Engineer: The target is a bacterial SUF system NifU family Fe-S cluster assembly protein.

Target sequence: MDKLQGGSFGGVDDLYREVILDHFKSPHNKGKLKNANTHSEGVNPLCGDQISVMLLIENDSIKEVKFEGHGCAISQSAASMMTDVIKGRLIKDVKELSATFKKIFGIEDPEYTTTAPLDEIGDAVALEGVRKYPVRIKCALLSWNTLLESIKNHEKKEGSL

Starting minibinder: NSDEEFARRARRAFVRAVLIAMYQGSKRDARRRVARLAKKLKSKSDPRRRRRVEELKAEFFEIIREFQ

Folding the sequences together gives this model.
């Protein structure tokens, strides 16, 4: 496979690709989380991409996170980037980060309307490069929507107890 | 080694700064963010790392200049 590193040759477009490929080829926090207390699975029905998100939530914080899955470079890299962003964060802040990420694509979350500063989403800012490709936006959102579902599962359990 | 790790982390911070600024709409903001980040990184660095930060700053100014 030819080098996709662009830097000074392809300008800003090469920067998006660099970050996406780094996370696709060397994903962060991929694997099982044995002590997870919350999880969920998401599937993109159009292409069959699949993401599982496993969390250890304690004191309304995401103490640990792992993901597994199969799919395109966009869905897998987005999951990897997401895990870096949310680890150690309060659930409240994670919801704001999710809304911030969706706004990159012009999407307003009807449930989570408060957003975080864009500086807070780390490498996930590189997924802005797919906004021109509507089908790829669904790939980029898969992990974050799966995460929000995992959080809802946790909140339902806490409400029942 | 630790200098290579520093350079890799610094480069990624410059990448994020540029991508944020270009999403929000201006080369001028991108240049401003790159300059601010370079100053911050140099203030915490020995002379070798400061030289590396200056090289990165120049690289990213060129990337910004070439963006159409």
């Amino acid at each position: 496979m030819d080098k996709l590193q662009g830097g000074s040759f392809g300008g800003v477009d090469d920067l998006y690709r660099e970050v996406i490929l780094d996370h696709f080829k060397s994903p962060h926090n991929k694997g099982k989380l044995k002590n997870a207390n919350t999880h969920s699975e998401g599937v993109n029905p159009l292409c069959g991409d699949q993401i599982s998100v496993m969390l250890l939530i304690e004191n309304d914080s995401i103490k640990e996170v792992k993901f597994e899955g199969h799919g395109c470079a966009i869905s897998q890299s987005a999951a990897s980037m997401m895990t870096d962003v949310i680890k150690g964060r309060l659930i409240k802040d994670v919801k704001e980060l999710s809304a911030t990420f969706k706004k990159i694509f012009g999407i307003e979350d009807p449930e989570y309307t408060t957003t975080a500063p864009l500086d807070e989403i780390g490498d996930a800012v590189a997924l802005e490069g797919v906004r021109k490709y509507p089908v790829r936006i669904k790939c980029a959102l898969l992990s974050w929507n799966t995460l929000l579902e995992s959080i809802k599962n946790h909140e339902k359990k806490e409400g029942s107890l | 080694n630790s200098d290579e790790e520093f350079a890799r982390r610094a480069r990624r911070a410059f990448v994020r700064a540029v991508l944020i600024a270009m999403y929000q709409g201006s080369k001028r903001d991108a240049r401003r963010r790159v300059a601010r980040l370079a100053k911050k990184l140099k203030s915490k660095s020995d002379p070798r790392r400061r030289r590396r930060v200056e090289e990165l700053k120049a690289e990213f100014f060129e990337i910004i200049r070439e963006f159409q």

Analyst: All structures and outcomes here are computed, with nothing measured.

Engineer: Judge the variant with binder swaps V15E, R33Y and F67L: does predicted binding drop?

Analyst: Yes, sharply. In the starting binder, V15 rests against target L15, R33 pairs with target D119, and F67 touches target V12. The variant finds no reliable placement. Putting a charge beside leucine and removing a salt bridge could both hurt, but the swaps can't be separated.

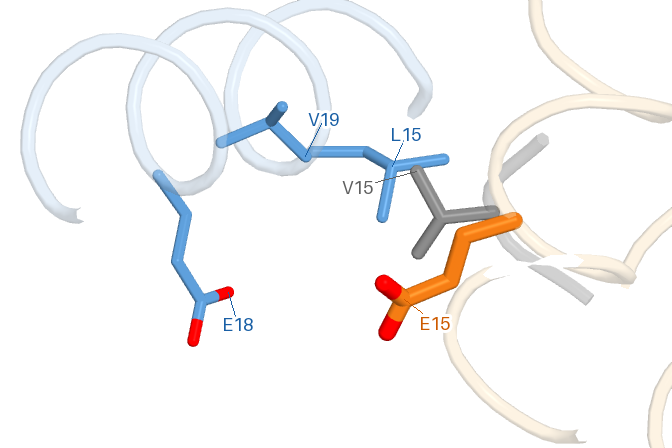
V15E near target L15, E18 and V19, with the old side chain gray, the new one orange and target residues blue. Each close-up shows one of several predicted models, with close polar atoms joined by dashes; the text goes by what most predictions agree on, which may be fewer bonds.

Engineer: Would I20L be predicted to bind less well than the current lead, our starting design?

Analyst: Yes, less well. On the binder's first helix, I20 meets target L118, D119 and V125. Leucine keeps L118 and D119 but loses V125, suggesting that isoleucine's branching fits this patch better.

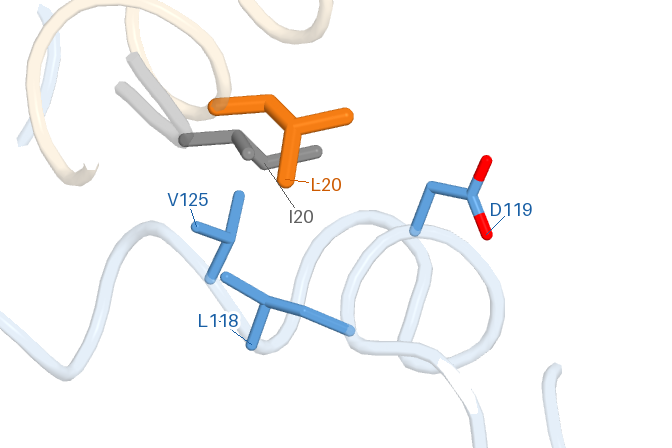
I20L beside target L118, D119 and V125.

Engineer: Does R16H make the modelled binder stick better?

Analyst: No, predicted binding is much worse. Binder R16 lies against target G122 and D123, forming a salt bridge with the aspartate. Histidine keeps both neighbors but offers a hydrogen bond instead. Being shorter and mostly neutral, it is probably a poor substitute.

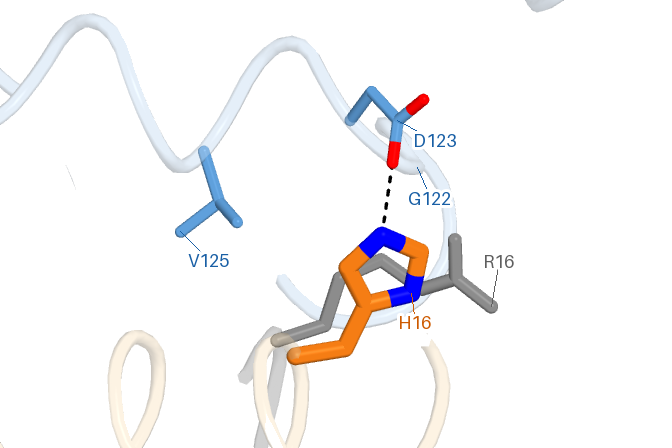
R16H with target G122, D123 and V125.

Engineer: Judge V15Y: does predicted binding drop?

Analyst: Yes, steeply. Valine sits against target L15, whereas tyrosine leaves the binder without a dependable docking position. The ring may be too bulky, though there are no trustworthy contacts to confirm that.

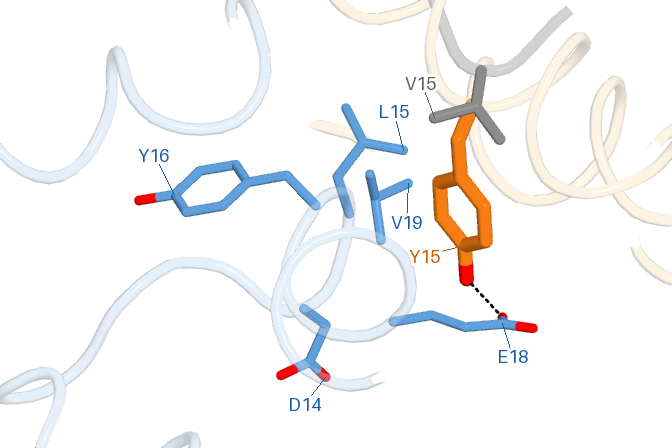
V15Y among target D14, L15, Y16, E18 and V19.

Engineer: Would L19V be expected to bind less well than the current lead?

Analyst: Yes, far less well. Binder L19 reaches from the first helix to target L15, Y16, V125 and A126. Valine retains only Y16 and V125, and target G11 trades binder I63 for F67 as its neighbor. The shorter side chain likely underfills this hydrophobic site.

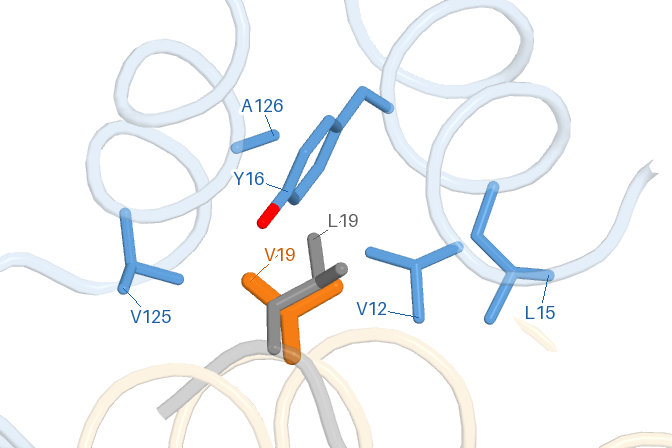
L19V with target V12, L15, Y16, V125 and A126.

Engineer: Does F67A improve predicted binding?

Analyst: Yes, it does, and this variant becomes the current lead. In the binder's tail, F67 leans on target V12, which alanine only grazes. The ring seems dispensable, but the contacts don't explain why removing it helps.

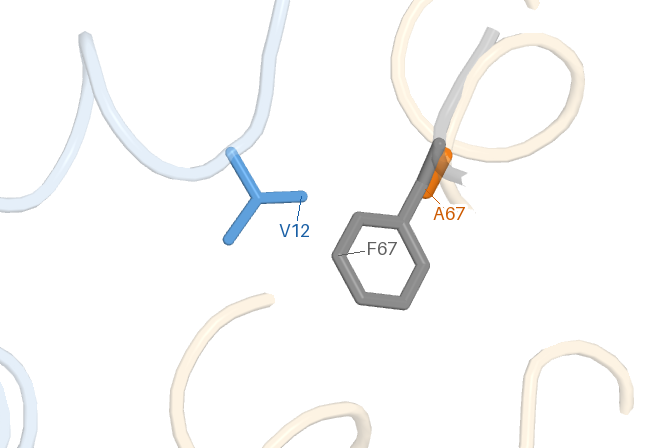
F67A beside target V12.

Engineer: Judge R11E with A67L: does predicted binding drop?

Analyst: Yes, a long way. Binder R11 loses its salt bridge to target E18, and the glutamate instead touches target M1, hydrogen bonding to its backbone. Binder L67 reaches target F9, G11 and V12. The binder shifts, parting R33 from target D119, and F60 and I63 from target L15. Repulsion from E18 is plausible, but either swap could contribute.

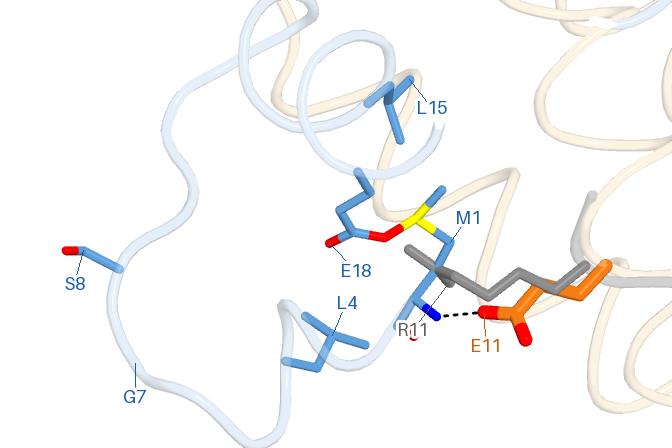
R11E with target M1, L4, G7, S8, L15 and E18.

Engineer: Would S45A be predicted to bind less well than the current lead?

Analyst: No, about as well. Neither serine nor alanine in this binder loop makes lasting contact with the target, which probably explains the indifference. The lead keeps S45.

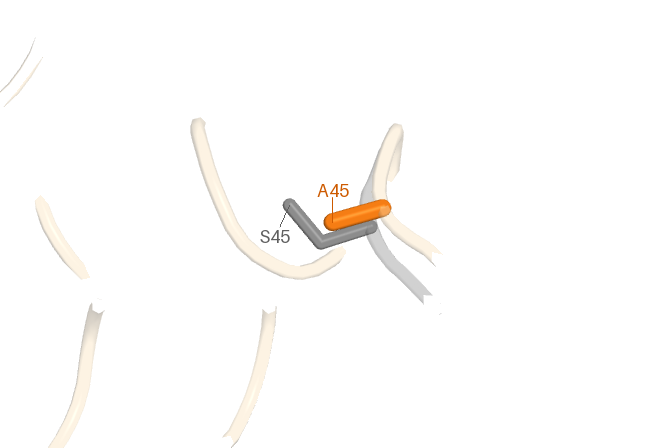
S45A, with no target residue near enough to draw.

Engineer: Do R12A and I63L together make the modelled binder stick better?

Analyst: No, predicted binding is far worse, and no convincing complex emerges. In the lead, R12 rests on target V19 and forms salt bridges with D22 and D123, while I63, on the third helix, covers target G11 and L15. Losing the arginine's charge is a natural suspect, but its effect isn't isolated.

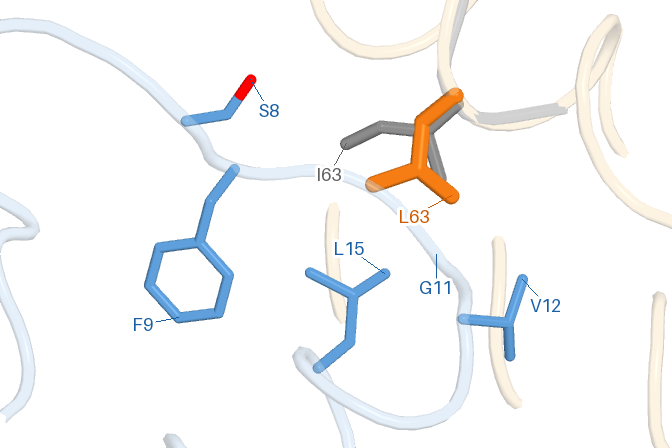
I63L near target S8, F9, G11, V12 and L15, with the variant laid onto the earlier design's pose.

Engineer: Judge V15I, A21G and F60M together: does predicted binding drop?

Analyst: No, it climbs, and all three enter the current lead. Binder I15 keeps valine's contact with target L15 and adds V19. M60 takes over phenylalanine's contact with target L15, while position 21 stays off the interface. Binder Q24 now meets target L118, although R16 packs less against target D123 and L19 leaves target L15. Isoleucine's extra carbon may improve hydrophobic coverage, but the credit belongs to the combination.

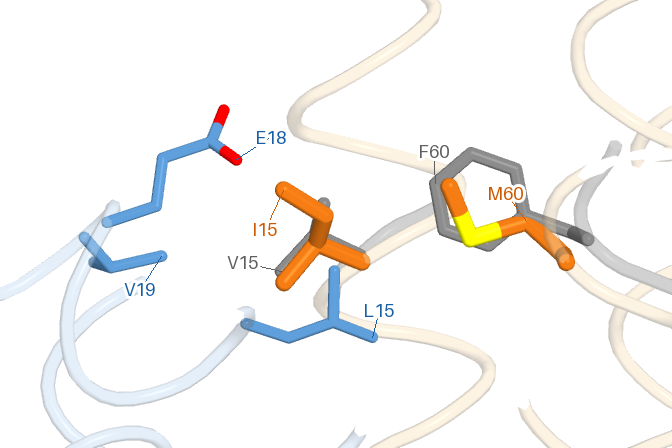
V15I and F60M with target L15, E18 and V19.

Engineer: Would I15L with Q24G be expected to bind less well than the current lead?

Analyst: Yes, much less well. The new leucine still touches target L15 but exchanges hydrophobic V19 for charged E18. Glycine gives up binder Q24's contact with target L118 and may loosen the first helix. Either change could be costly.

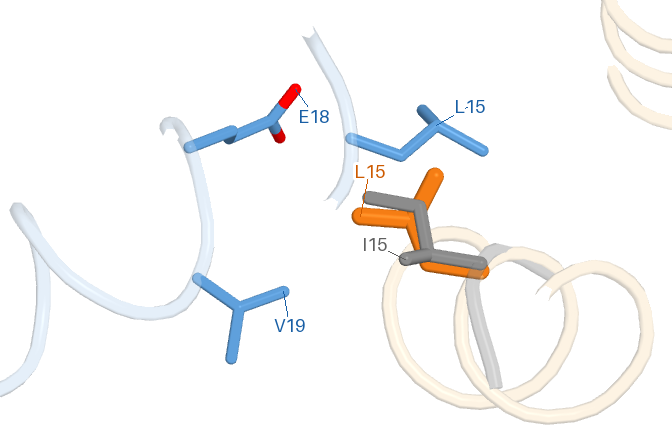
I15L beside target L15, E18 and V19.

Engineer: Do R11Q and I20R together improve predicted binding?

Analyst: No, they make it far worse. Binder Q11 touches target F9 in place of arginine's salt bridge to E18. Binder R20 keeps isoleucine's neighbors, adding a salt bridge to target D119 and hydrogen bonds to the D119 and G122 backbones. Binder R12, I15 and E59 also gain packing against target D22, F9 and S8, respectively. These additions may not repay the lost E18 pairing or the cost of placing charge against hydrophobic side chains.

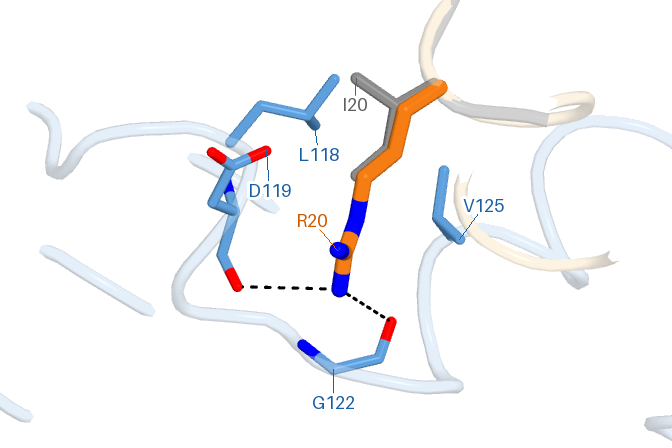
I20R with target L118, D119, G122 and V125.

Engineer: Judge I20R with Y23W: does predicted binding drop?

Analyst: Yes, heavily, and the binder docks differently. R20 merely brushes target D119, abandoning L118 and V125. Binder Y23 normally lies against target I104, L118 and E128 and hydrogen bonds to the K103 backbone, whereas tryptophan holds no stable contact. Both I20R variants fare poorly, casting suspicion on arginine, but each includes another swap.

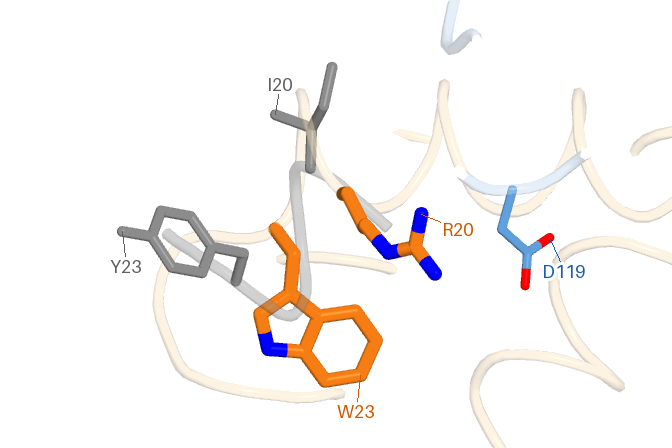
Y23W and I20R with target D119, the old binder laid onto the new pose.

Engineer: Would Y23Q be predicted to bind less well than the current lead?

Analyst: No, about as well. Glutamine loses the hydrogen bond to target K103 but still lies against I104, L118 and E128. That suggests neither the ring nor that bond is essential while the packing survives. The lead keeps Y23.

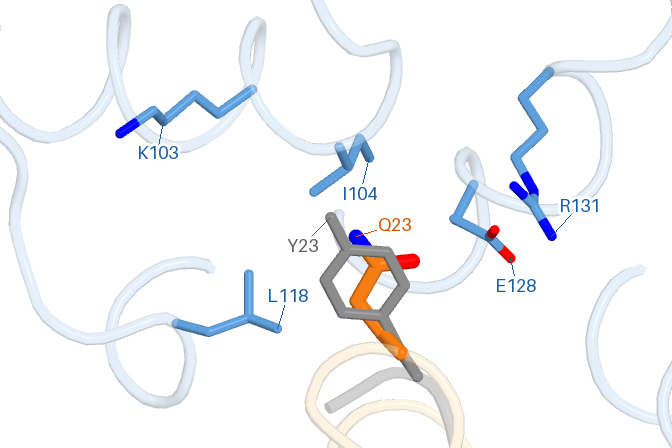
Y23Q among target K103, I104, L118, E128 and R131.

Engineer: Do M22L and I64V together make the modelled binder stick better?

Analyst: Yes, predicted binding improves, and both join the current lead. Binder M22 touched target V12 in the starting design but no longer does so consistently, and leucine restores that hydrophobic contact. Position 64, on the third helix, stays off the interface. Leucine offers the visible explanation, though valine could help indirectly.

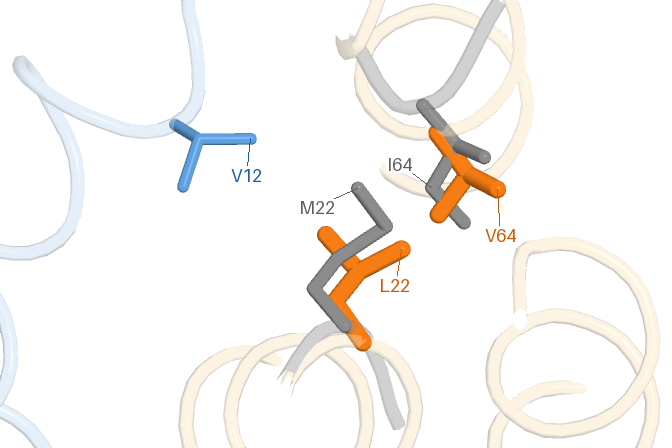
M22L and I64V with target V12.

Engineer: Judge I15L alone: does predicted binding drop?

Analyst: Yes, sharply. Leucine keeps target L15 but loses V19. Binder L19 regains target L15 while M60 loses it, R11 packs less against target E18, and Y23 loses its hydrogen bond to target K103. So this swap can do great damage without Q24G, probably because branching farther from the backbone fits poorly here.

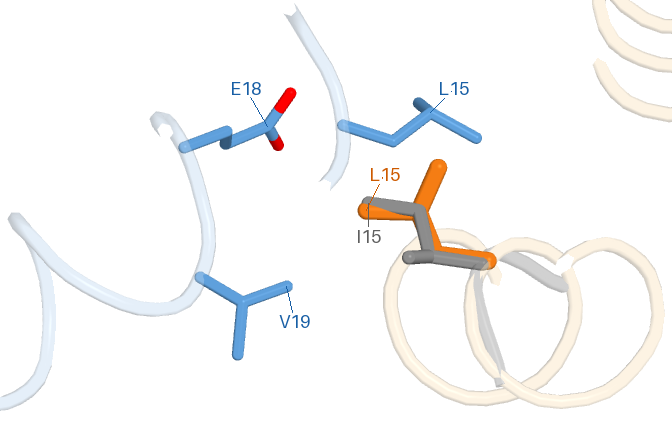
I15L with target L15, E18 and V19.

Engineer: Which design comes out best overall?

Analyst: The one carrying V15I, A21G, M22L, F60M, I64V and F67A. It is predicted to bind far better than the start, with a confidently modelled interface.

Final sequence: NSDEEFARRARRAFIRAVLIGLYQGSKRDARRRVARLAKKLKSKSDPRRRRRVEELKAEMFEIVREAQ

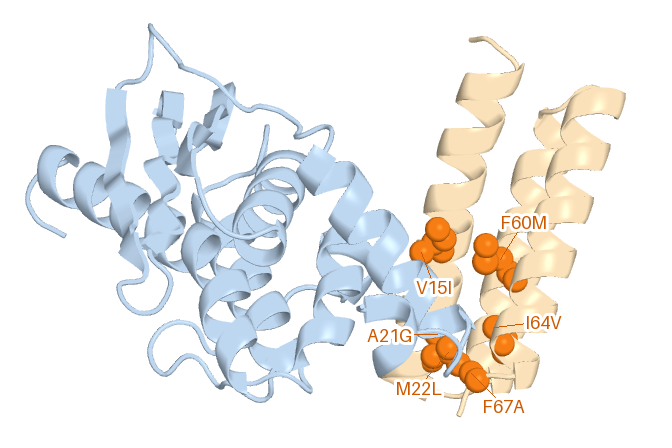
The final complex, with the target pale blue, the binder pale orange and side chains changed from the start as orange spheres.

Engineer: What does this target want from a binder?

Analyst: The predictions favor closely fitted hydrophobic side chains along the binder's first helix: isoleucine at 15 against target L15 and V19, leucine at 19 against Y16, V125 and A126, and isoleucine at 20 against L118, D119 and V125. Binder L22, V18, M60 and I63 add coverage around target V12 and L15.

They also favor arginines facing the target's acids: binder R11 with E18, R12 with D22 and D123, R16 with D123, and R33 with D119. Only R16 has a swap of its own to support it. Binder position 23 accepts tyrosine or glutamine, and alanine is preferred to phenylalanine at 67.

The modelled outcomes argue against leucine or tyrosine at binder position 15, valine at 19, leucine at 20 and histidine at 16. Less certainly, they discourage removing the other interface arginines or placing charge at 15 or 20.